# Editing a nanobody against a DUF6883 domain protein

The target is a DUF6883 domain-containing protein from Dolichospermum: YISVMTIPSNLVIQDAKITKYLLVYQPKSDKSGYLALAGYNLYNWEILKSDIIKAVEGSEIADVTPTGYGTQFTVKNQWHGPNGRLLRVITIWQQGQ

The starting nanobody, numbered sequentially along its chain, is: QVQLVESGGGLVQAGGSLRLSCAASGSIDYHGRVGWYRQAPGKERELVAAISVVGRTEYADSVKGRFTISRDNAKNTVYLQMNSLKPEDTAVYYCNFHRESLFPDSDGDTDYWGKGTPVTVSS

Structure prediction before any mutation:
Amino acid sequence: YISVMTIPSNLVIQDAKITKYLLVYQPKSDKSGYLALAGYNLYNWEILKSDIIKAVEGSEIADVTPTGYGTQFTVKNQWHGPNGRLLRVITIWQQGQ
Amino acid sequence: QVQLVESGGGLVQAGGSLRLSCAASGSIDYHGRVGWYRQAPGKERELVAAISVVGRTEYADSVKGRFTISRDNAKNTVYLQMNSLKPEDTAVYYCNFHRESLFPDSDGDTDYWGKGTPVTVSS
Repeated sequence: YISVMTIPSNLVIQDAKITKYLLVYQPKSDKSGYLALAGYNLYNWEILKSDIIKAVEGSEIADVTPTGYGTQFTVKNQWHGPNGRLLRVITIWQQGQ
Repeated sequence: QVQLVESGGGLVQAGGSLRLSCAASGSIDYHGRVGWYRQAPGKERELVAAISVVGRTEYADSVKGRFTISRDNAKNTVYLQMNSLKPEDTAVYYCNFHRESLFPDSDGDTDYWGKGTPVTVSS
């Protein structure tokens, strides 16, 4: 009888979030070093985009929070990056209404 | 929910050493930092040492060269080796796991705190 909350289809990540932020060194809270441990870089950024979307679409929602403009949901995932290292990732998504 | 349990605190003479351990109930192999803060009576909690998931360390100036932070992701454990202890190091030491989301920045950050382990350094 397990009820699994369904992740919305048609998830969108702007390319610039990946190519200008996630995979680019930041002075604070740098994501690029963590992603590099799993083999992601600017040369294979499209693989990162694809892997995030694939992982999230296959996942259970960890938390759901109502907002004034719809629903925010949190997804916890893990997958193996291009070099085989296990990545543990938290992403937060906004679904409008 | 990640629970953090500190151990290894106690009473030690000045010049002595202690090794603190922090055992996490779940994985700490996430983007973010794990570390140690301390709070002496009447003072604000202050960072002692932190280590990121990529191994980058940060230390308070007052402990550099005396304290060493390390982590063992397979055991979900963080350690603080405290050498050449001084009476000024007397405090309750708290383990912290600052877990960050990949995106959006900062809105998905979560802090987990232990209950603390007291350290007393006698002169």

All structures and binding effects here are computed predictions, and none is a laboratory measurement.

## 1. What does P104I do?

P104I sharply decreases predicted affinity. Pro104, in the binder's CDR3 loop, rests against target Ile92, but the isoleucine variant has no reliable pose. Both side chains are nonpolar, so the loop may depend on the way proline's ring restricts the backbone.

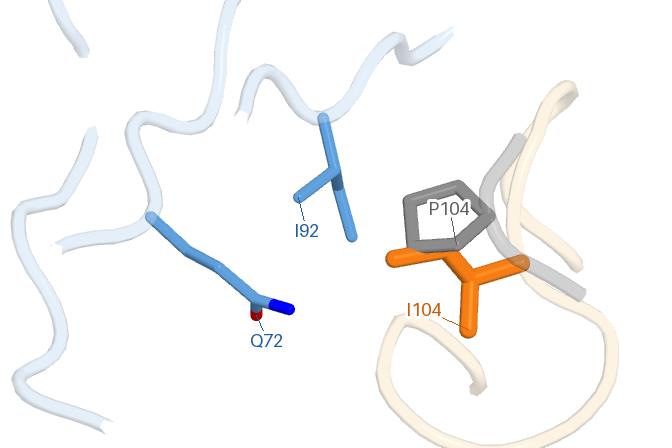
P104I beside target Gln72 and Ile92, with the old side chain gray, the new one orange and target residues blue. In every panel, a dashed line is a polar contact in that particular model; the text goes by what most predictions agree on, which may be fewer bonds.

## 2. How does H31I+S101T fare?

With H31I+S101T, predicted affinity decreases steeply. In the incumbent, CDR1's His31 lies against target Lys31 and Tyr34, while CDR3's Ser101 touches target Ile90 and hydrogen-bonds to Lys31 through the backbone. The variant cannot be placed confidently, and this round cannot separate the two edits.

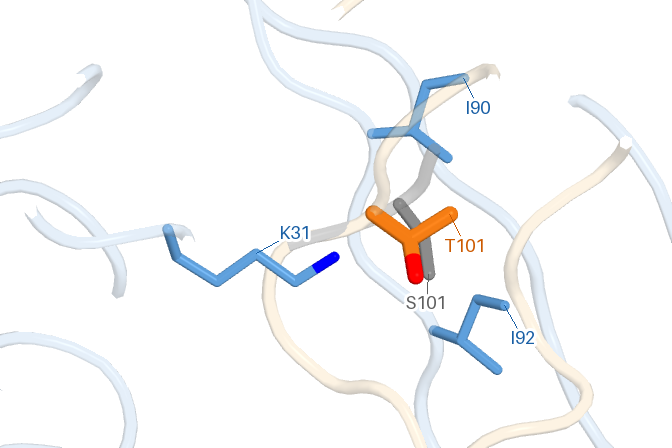
S101T with target Lys31, Ile90 and Ile92.

## 3. What happens with L102G?

L102G brings a large decrease in predicted affinity. Binder Leu102 nestles among target Leu22, Lys31, Leu35 and Val89, and its backbone pairs with Ile90 on a target strand. Glycine removes the side chain and loosens the backbone, either of which could explain why no dependable pose emerges.

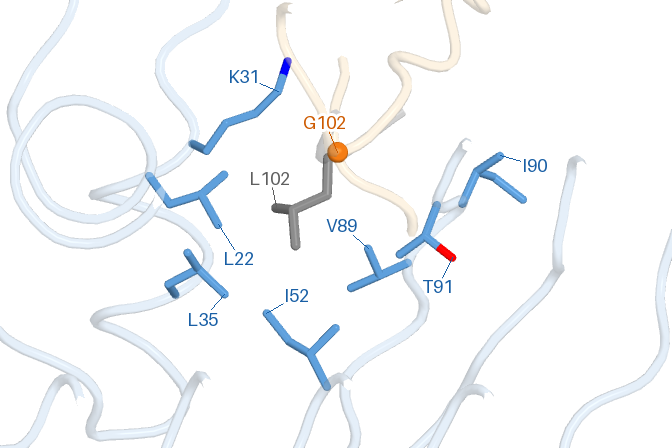
L102G amid target Leu22, Lys31, Leu35, Ile52, Val89, Ile90 and Thr91.

## 4. What about P104V?

Predicted affinity decreases greatly with P104V. As with isoleucine, no convincing pose replaces the one in which proline meets target Ile92. A smaller branched side chain fares just as poorly, again pointing to the ring.

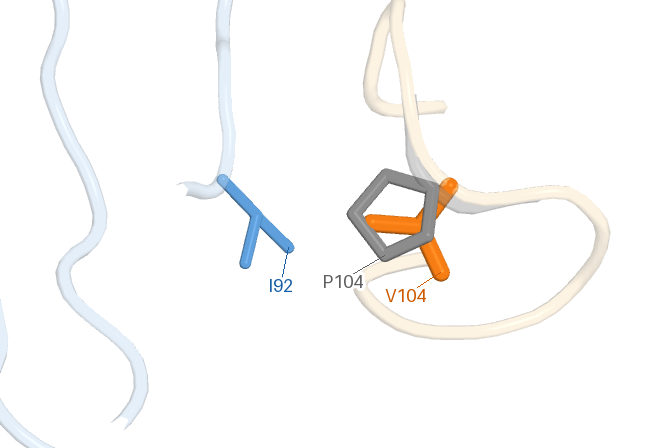
P104V next to target Ile92.

## 5. Where does S101T+S106D lead?

S101T+S106D increases predicted affinity and becomes the incumbent. Binder Thr101 keeps the backbone hydrogen bond to target Lys31 and now touches Ile92 as well as Ile90. Its extra methyl group plausibly suits these nonpolar neighbors. CDR3 position 106 makes no lasting target contact as serine or aspartate, but neither edit is tested alone, so the credit belongs to the pair.

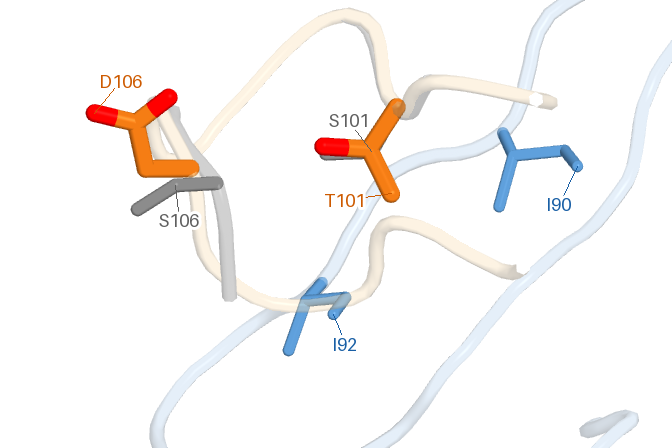
S101T+S106D with target Ile90 and Ile92.

## 6. How does F103I compare?

F103I decreases predicted affinity. Binder Phe103 sits against target Leu22, Ile52, Thr91 and Trp93. Isoleucine keeps the backbone pairing with target Ile92 but no longer reaches Ile52 or Trp93, suggesting that this hydrophobic patch needs the larger ring. A few contacts form elsewhere, while binder Asp29 loses its salt bridge to target Arg88.

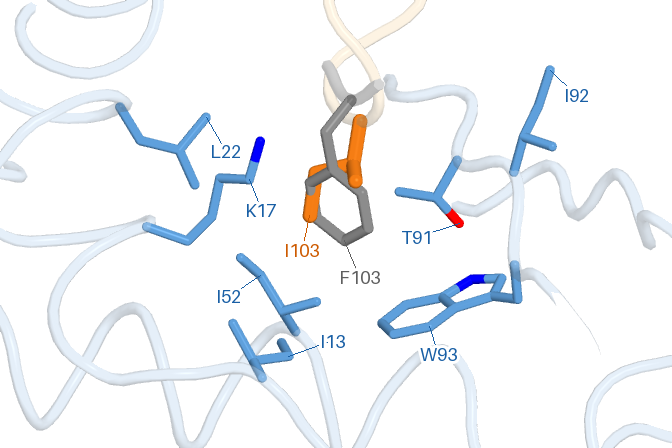
F103I among target residues including Leu22, Ile52, Thr91 and Trp93.

## 7. What does H31I do alone?

H31I by itself causes a large decrease in predicted affinity. Histidine's fit against target Lys31 and Tyr34 gives way to an uncertain pose. This edit could therefore account for round 2, though whether polarity or shape matters is unclear from this comparison.

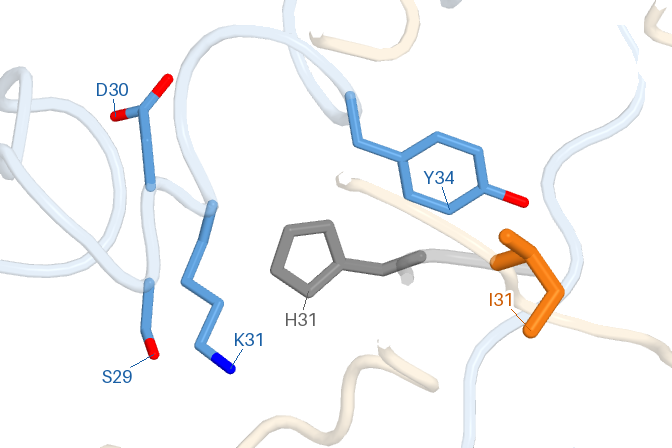
H31I near target Ser29, Asp30, Lys31 and Tyr34.

## 8. What follows from H98R?

Predicted affinity decreases markedly with H98R. His98 in CDR3 has no consistent target contact, and arginine only grazes target Ser29. The larger changes are in CDR1, where binder Asp29 loses its hydrogen bond to target Tyr34 and its salt bridge to Arg85, although Tyr30 gains neighbors. The long, charged side chain may displace that loop indirectly.

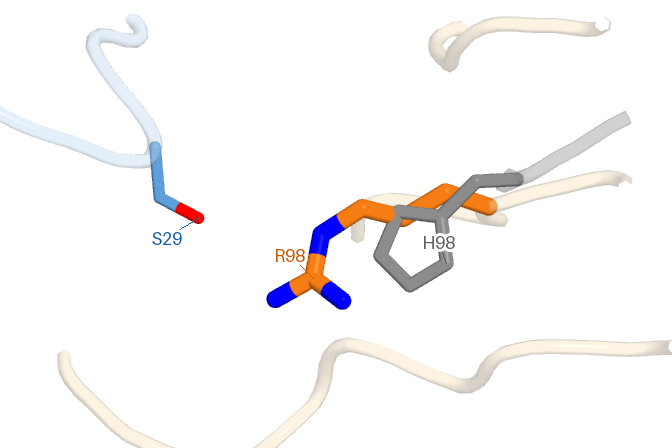
H98R beside target Ser29.

## 9. Does S52T make a difference?

S52T decreases predicted affinity, although neither residue at this CDR2 position steadily touches the target. Target Lys31 loses a backbone hydrogen bond with binder Leu102 and a salt bridge with Asp105. The added methyl may nudge CDR3, but the contacts do not show how.

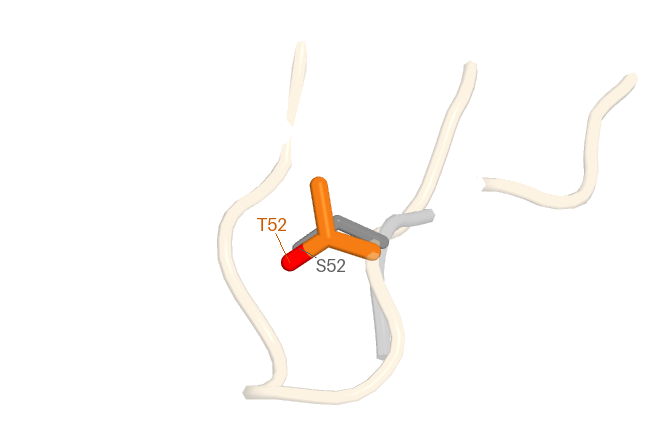
S52T, with no target residue close enough to draw.

## 10. How do H31I and S52T combine?

H31I+S52T decreases predicted affinity by a wide margin. No trustworthy pose remains to show what replaces binder His31 against target Lys31 and Tyr34. The pair behaves like H31I alone, with no sign that Thr52 compensates.

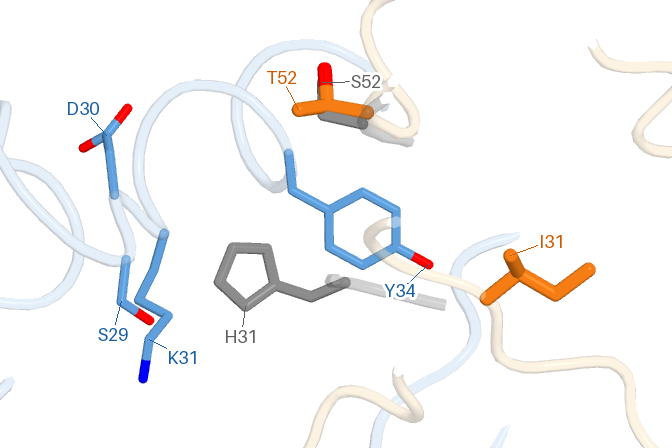
H31I+S52T laid onto the earlier design's pose, with target Ser29, Asp30, Lys31 and Tyr34.

## 11. What is the effect of R99Q?

Predicted affinity decreases with R99Q. Arg99 in CDR3 touches target Ile90 and sits near the similarly charged Lys76. Glutamine keeps the contact and removes that apparent repulsion. However, CDR1 rearranges, gaining some contacts while Asp29 loses its links to target Tyr34 and Arg85, as in round 8. Arginine may help position that loop.

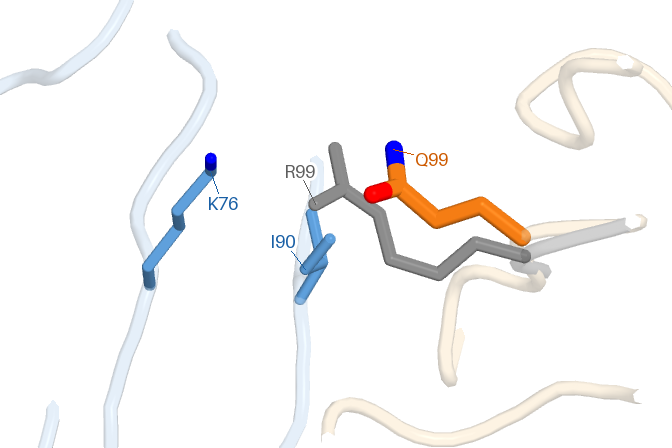
R99Q with target Lys76 and Ile90.

## 12. What comes of D107L?

D107L increases predicted affinity and is carried forward. Asp107 in CDR3 only brushes target Ile92, whereas leucine settles against it. The likely benefit is that a nonpolar side chain can cover this hydrophobic surface without the cost of pulling a charge out of water.

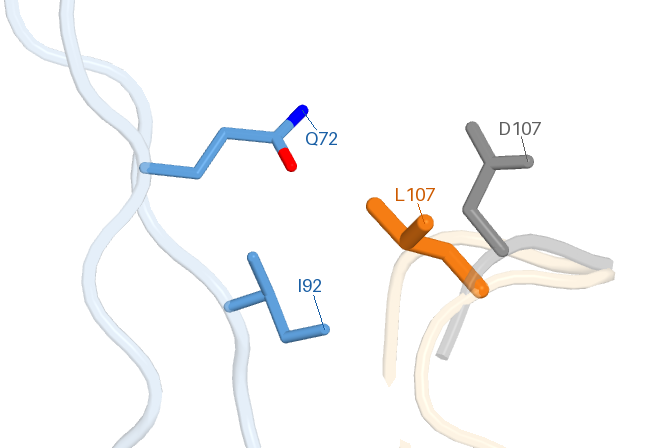
D107L beside target Gln72 and Ile92.

## 13. How does H31L perform?

Predicted affinity increases with H31L, making this the incumbent. Leucine gives up histidine's hydrogen bond to target Ser29 but stays against Lys31 and Tyr34, where it may suit the lysine's hydrocarbon stem and the aromatic ring. Binder Glu100 trades its own hydrogen bond to Ser29 for a salt bridge to Lys31, while Leu102 loses its backbone bond to that lysine. Histidine's polarity appears dispensable.

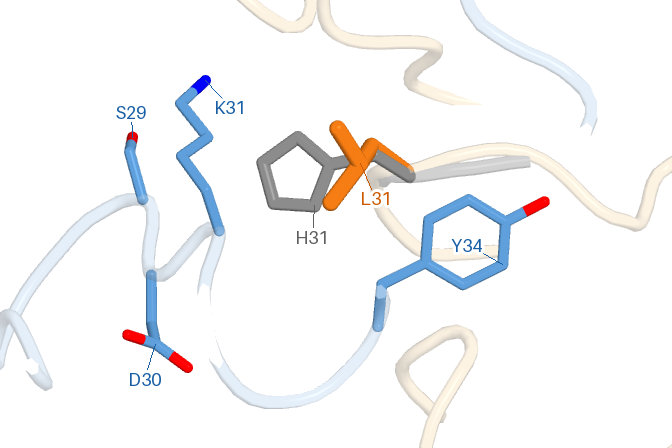
H31L with target Ser29, Asp30, Lys31 and Tyr34.

## 14. How does P104V behave in this incumbent?

P104V again produces a large decrease in predicted affinity, with no credible pose. Even with binder Thr101 and Leu107 also lying against target Ile92 in the incumbent, the loop still seems to need its proline.

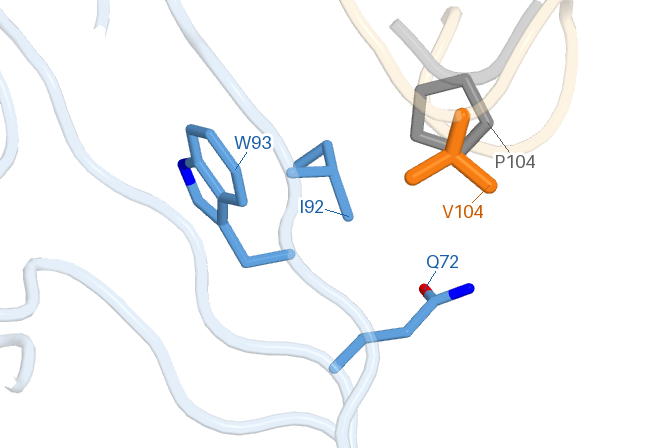
P104V near target Gln72, Ile92 and Trp93.

## 15. What does L31I change?

L31I strongly decreases predicted affinity, and the fit against target Lys31 and Tyr34 can no longer be modelled confidently. Leucine and isoleucine are isomers, so shape is the likely cause. Isoleucine branches at the beta carbon, right beside the backbone, which neither leucine nor histidine does.

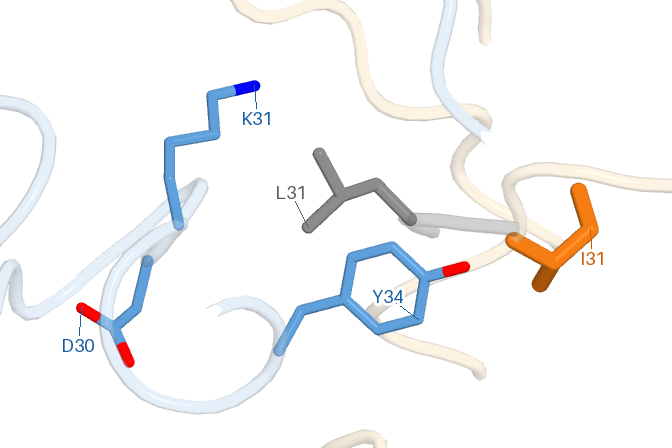
L31I with target Asp30, Lys31 and Tyr34.

## 16. What happens with T101H?

T101H decreases predicted affinity. Histidine retains threonine's backbone hydrogen bond to target Lys31 and its contacts with Ile90 and Ile92, so the contacts leave the result unexplained. A bulkier polar ring may simply sit less comfortably here.

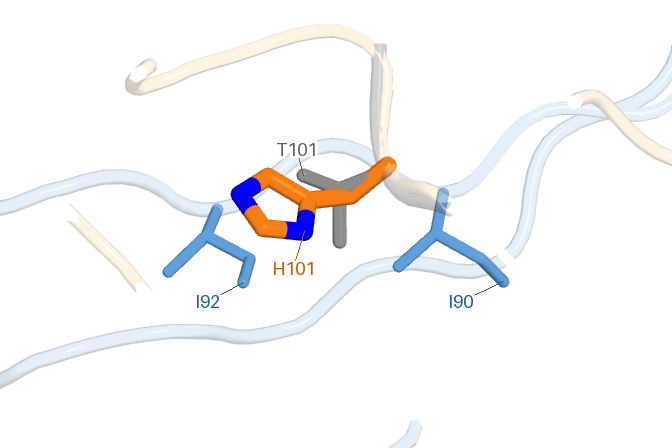
T101H against target Ile90 and Ile92.

## 17. Where does S27D lead?

Predicted affinity decreases sharply with S27D. Ser27 in CDR1 rests against target Arg88, and aspartate forms a salt bridge with it. But binder Asp29, already paired with Arg88, loses its bridge to target Arg85. Two nearby acids may compete for one arginine and shift the loop, so a new salt bridge need not be a net gain.

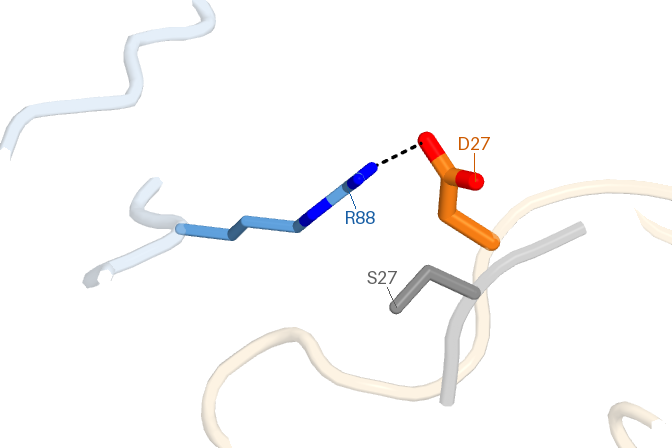
S27D beside target Arg88.

## 18. How does E100H+P104V fare?

E100H+P104V gives a large decrease in predicted affinity and no well-defined pose. It removes both the binder glutamate that pairs with target Lys31 and the proline against Ile92. P104V alone is enough for such a result, so the effect of E100H remains unknown.

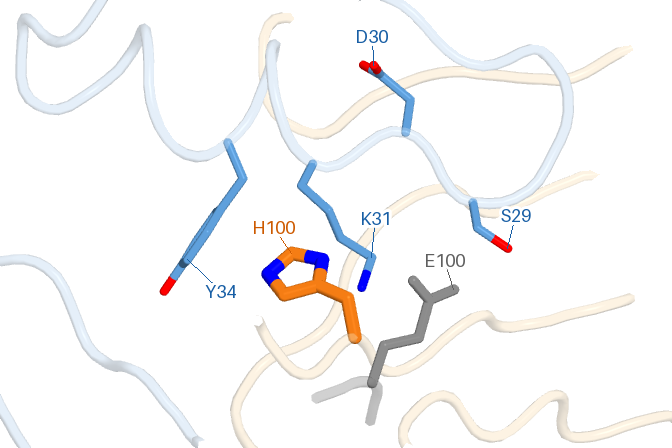
E100H with target Ser29, Asp30, Lys31 and Tyr34.

## What does this target want from a binder?

The best design is the incumbent from round 13. It carries H31L+S101T+S106D+D107L, with a confidently modelled interface and far higher predicted affinity than the start.

Its sequence is: QVQLVESGGGLVQAGGSLRLSCAASGSIDYLGRVGWYRQAPGKERELVAAISVVGRTEYADSVKGRFTISRDNAKNTVYLQMNSLKPEDTAVYYCNFHRETLFPDDLGDTDYWGKGTPVTVSS

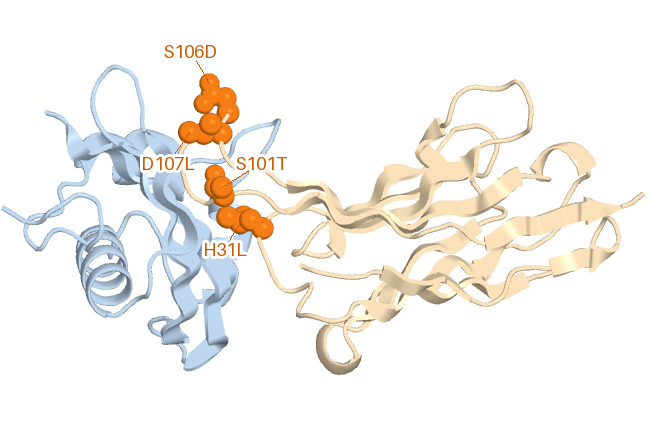
The final complex, with the target pale blue, the binder pale orange and side chains that differ from the start as orange spheres.

The predictions favor a CDR3 whose backbone pairs with the target strand at Ile90 and Ile92. Binder Leu102 and aromatic Phe103 fill the hydrophobic patch around target Leu22 and Ile52, and Pro104 probably holds the loop's shape. Target Ile92 suits nonpolar cover from Leu107 and a compact neighbor such as Thr101, which is favored in combination with Asp106.

In CDR1, the models prefer leucine at 31, against target Lys31 and Tyr34. They also favor leaving Asp29 paired with target Arg85 and Arg88, and keeping Ser27, Ser52, His98 and Arg99.

The predictions argue against isoleucine at binder position 31, smaller side chains at 102 or 103, histidine at 101, isoleucine or valine at 104, and an extra acid at 27. Above all, they favor well-shaped nonpolar contacts that leave the existing salt bridges of CDR1 intact.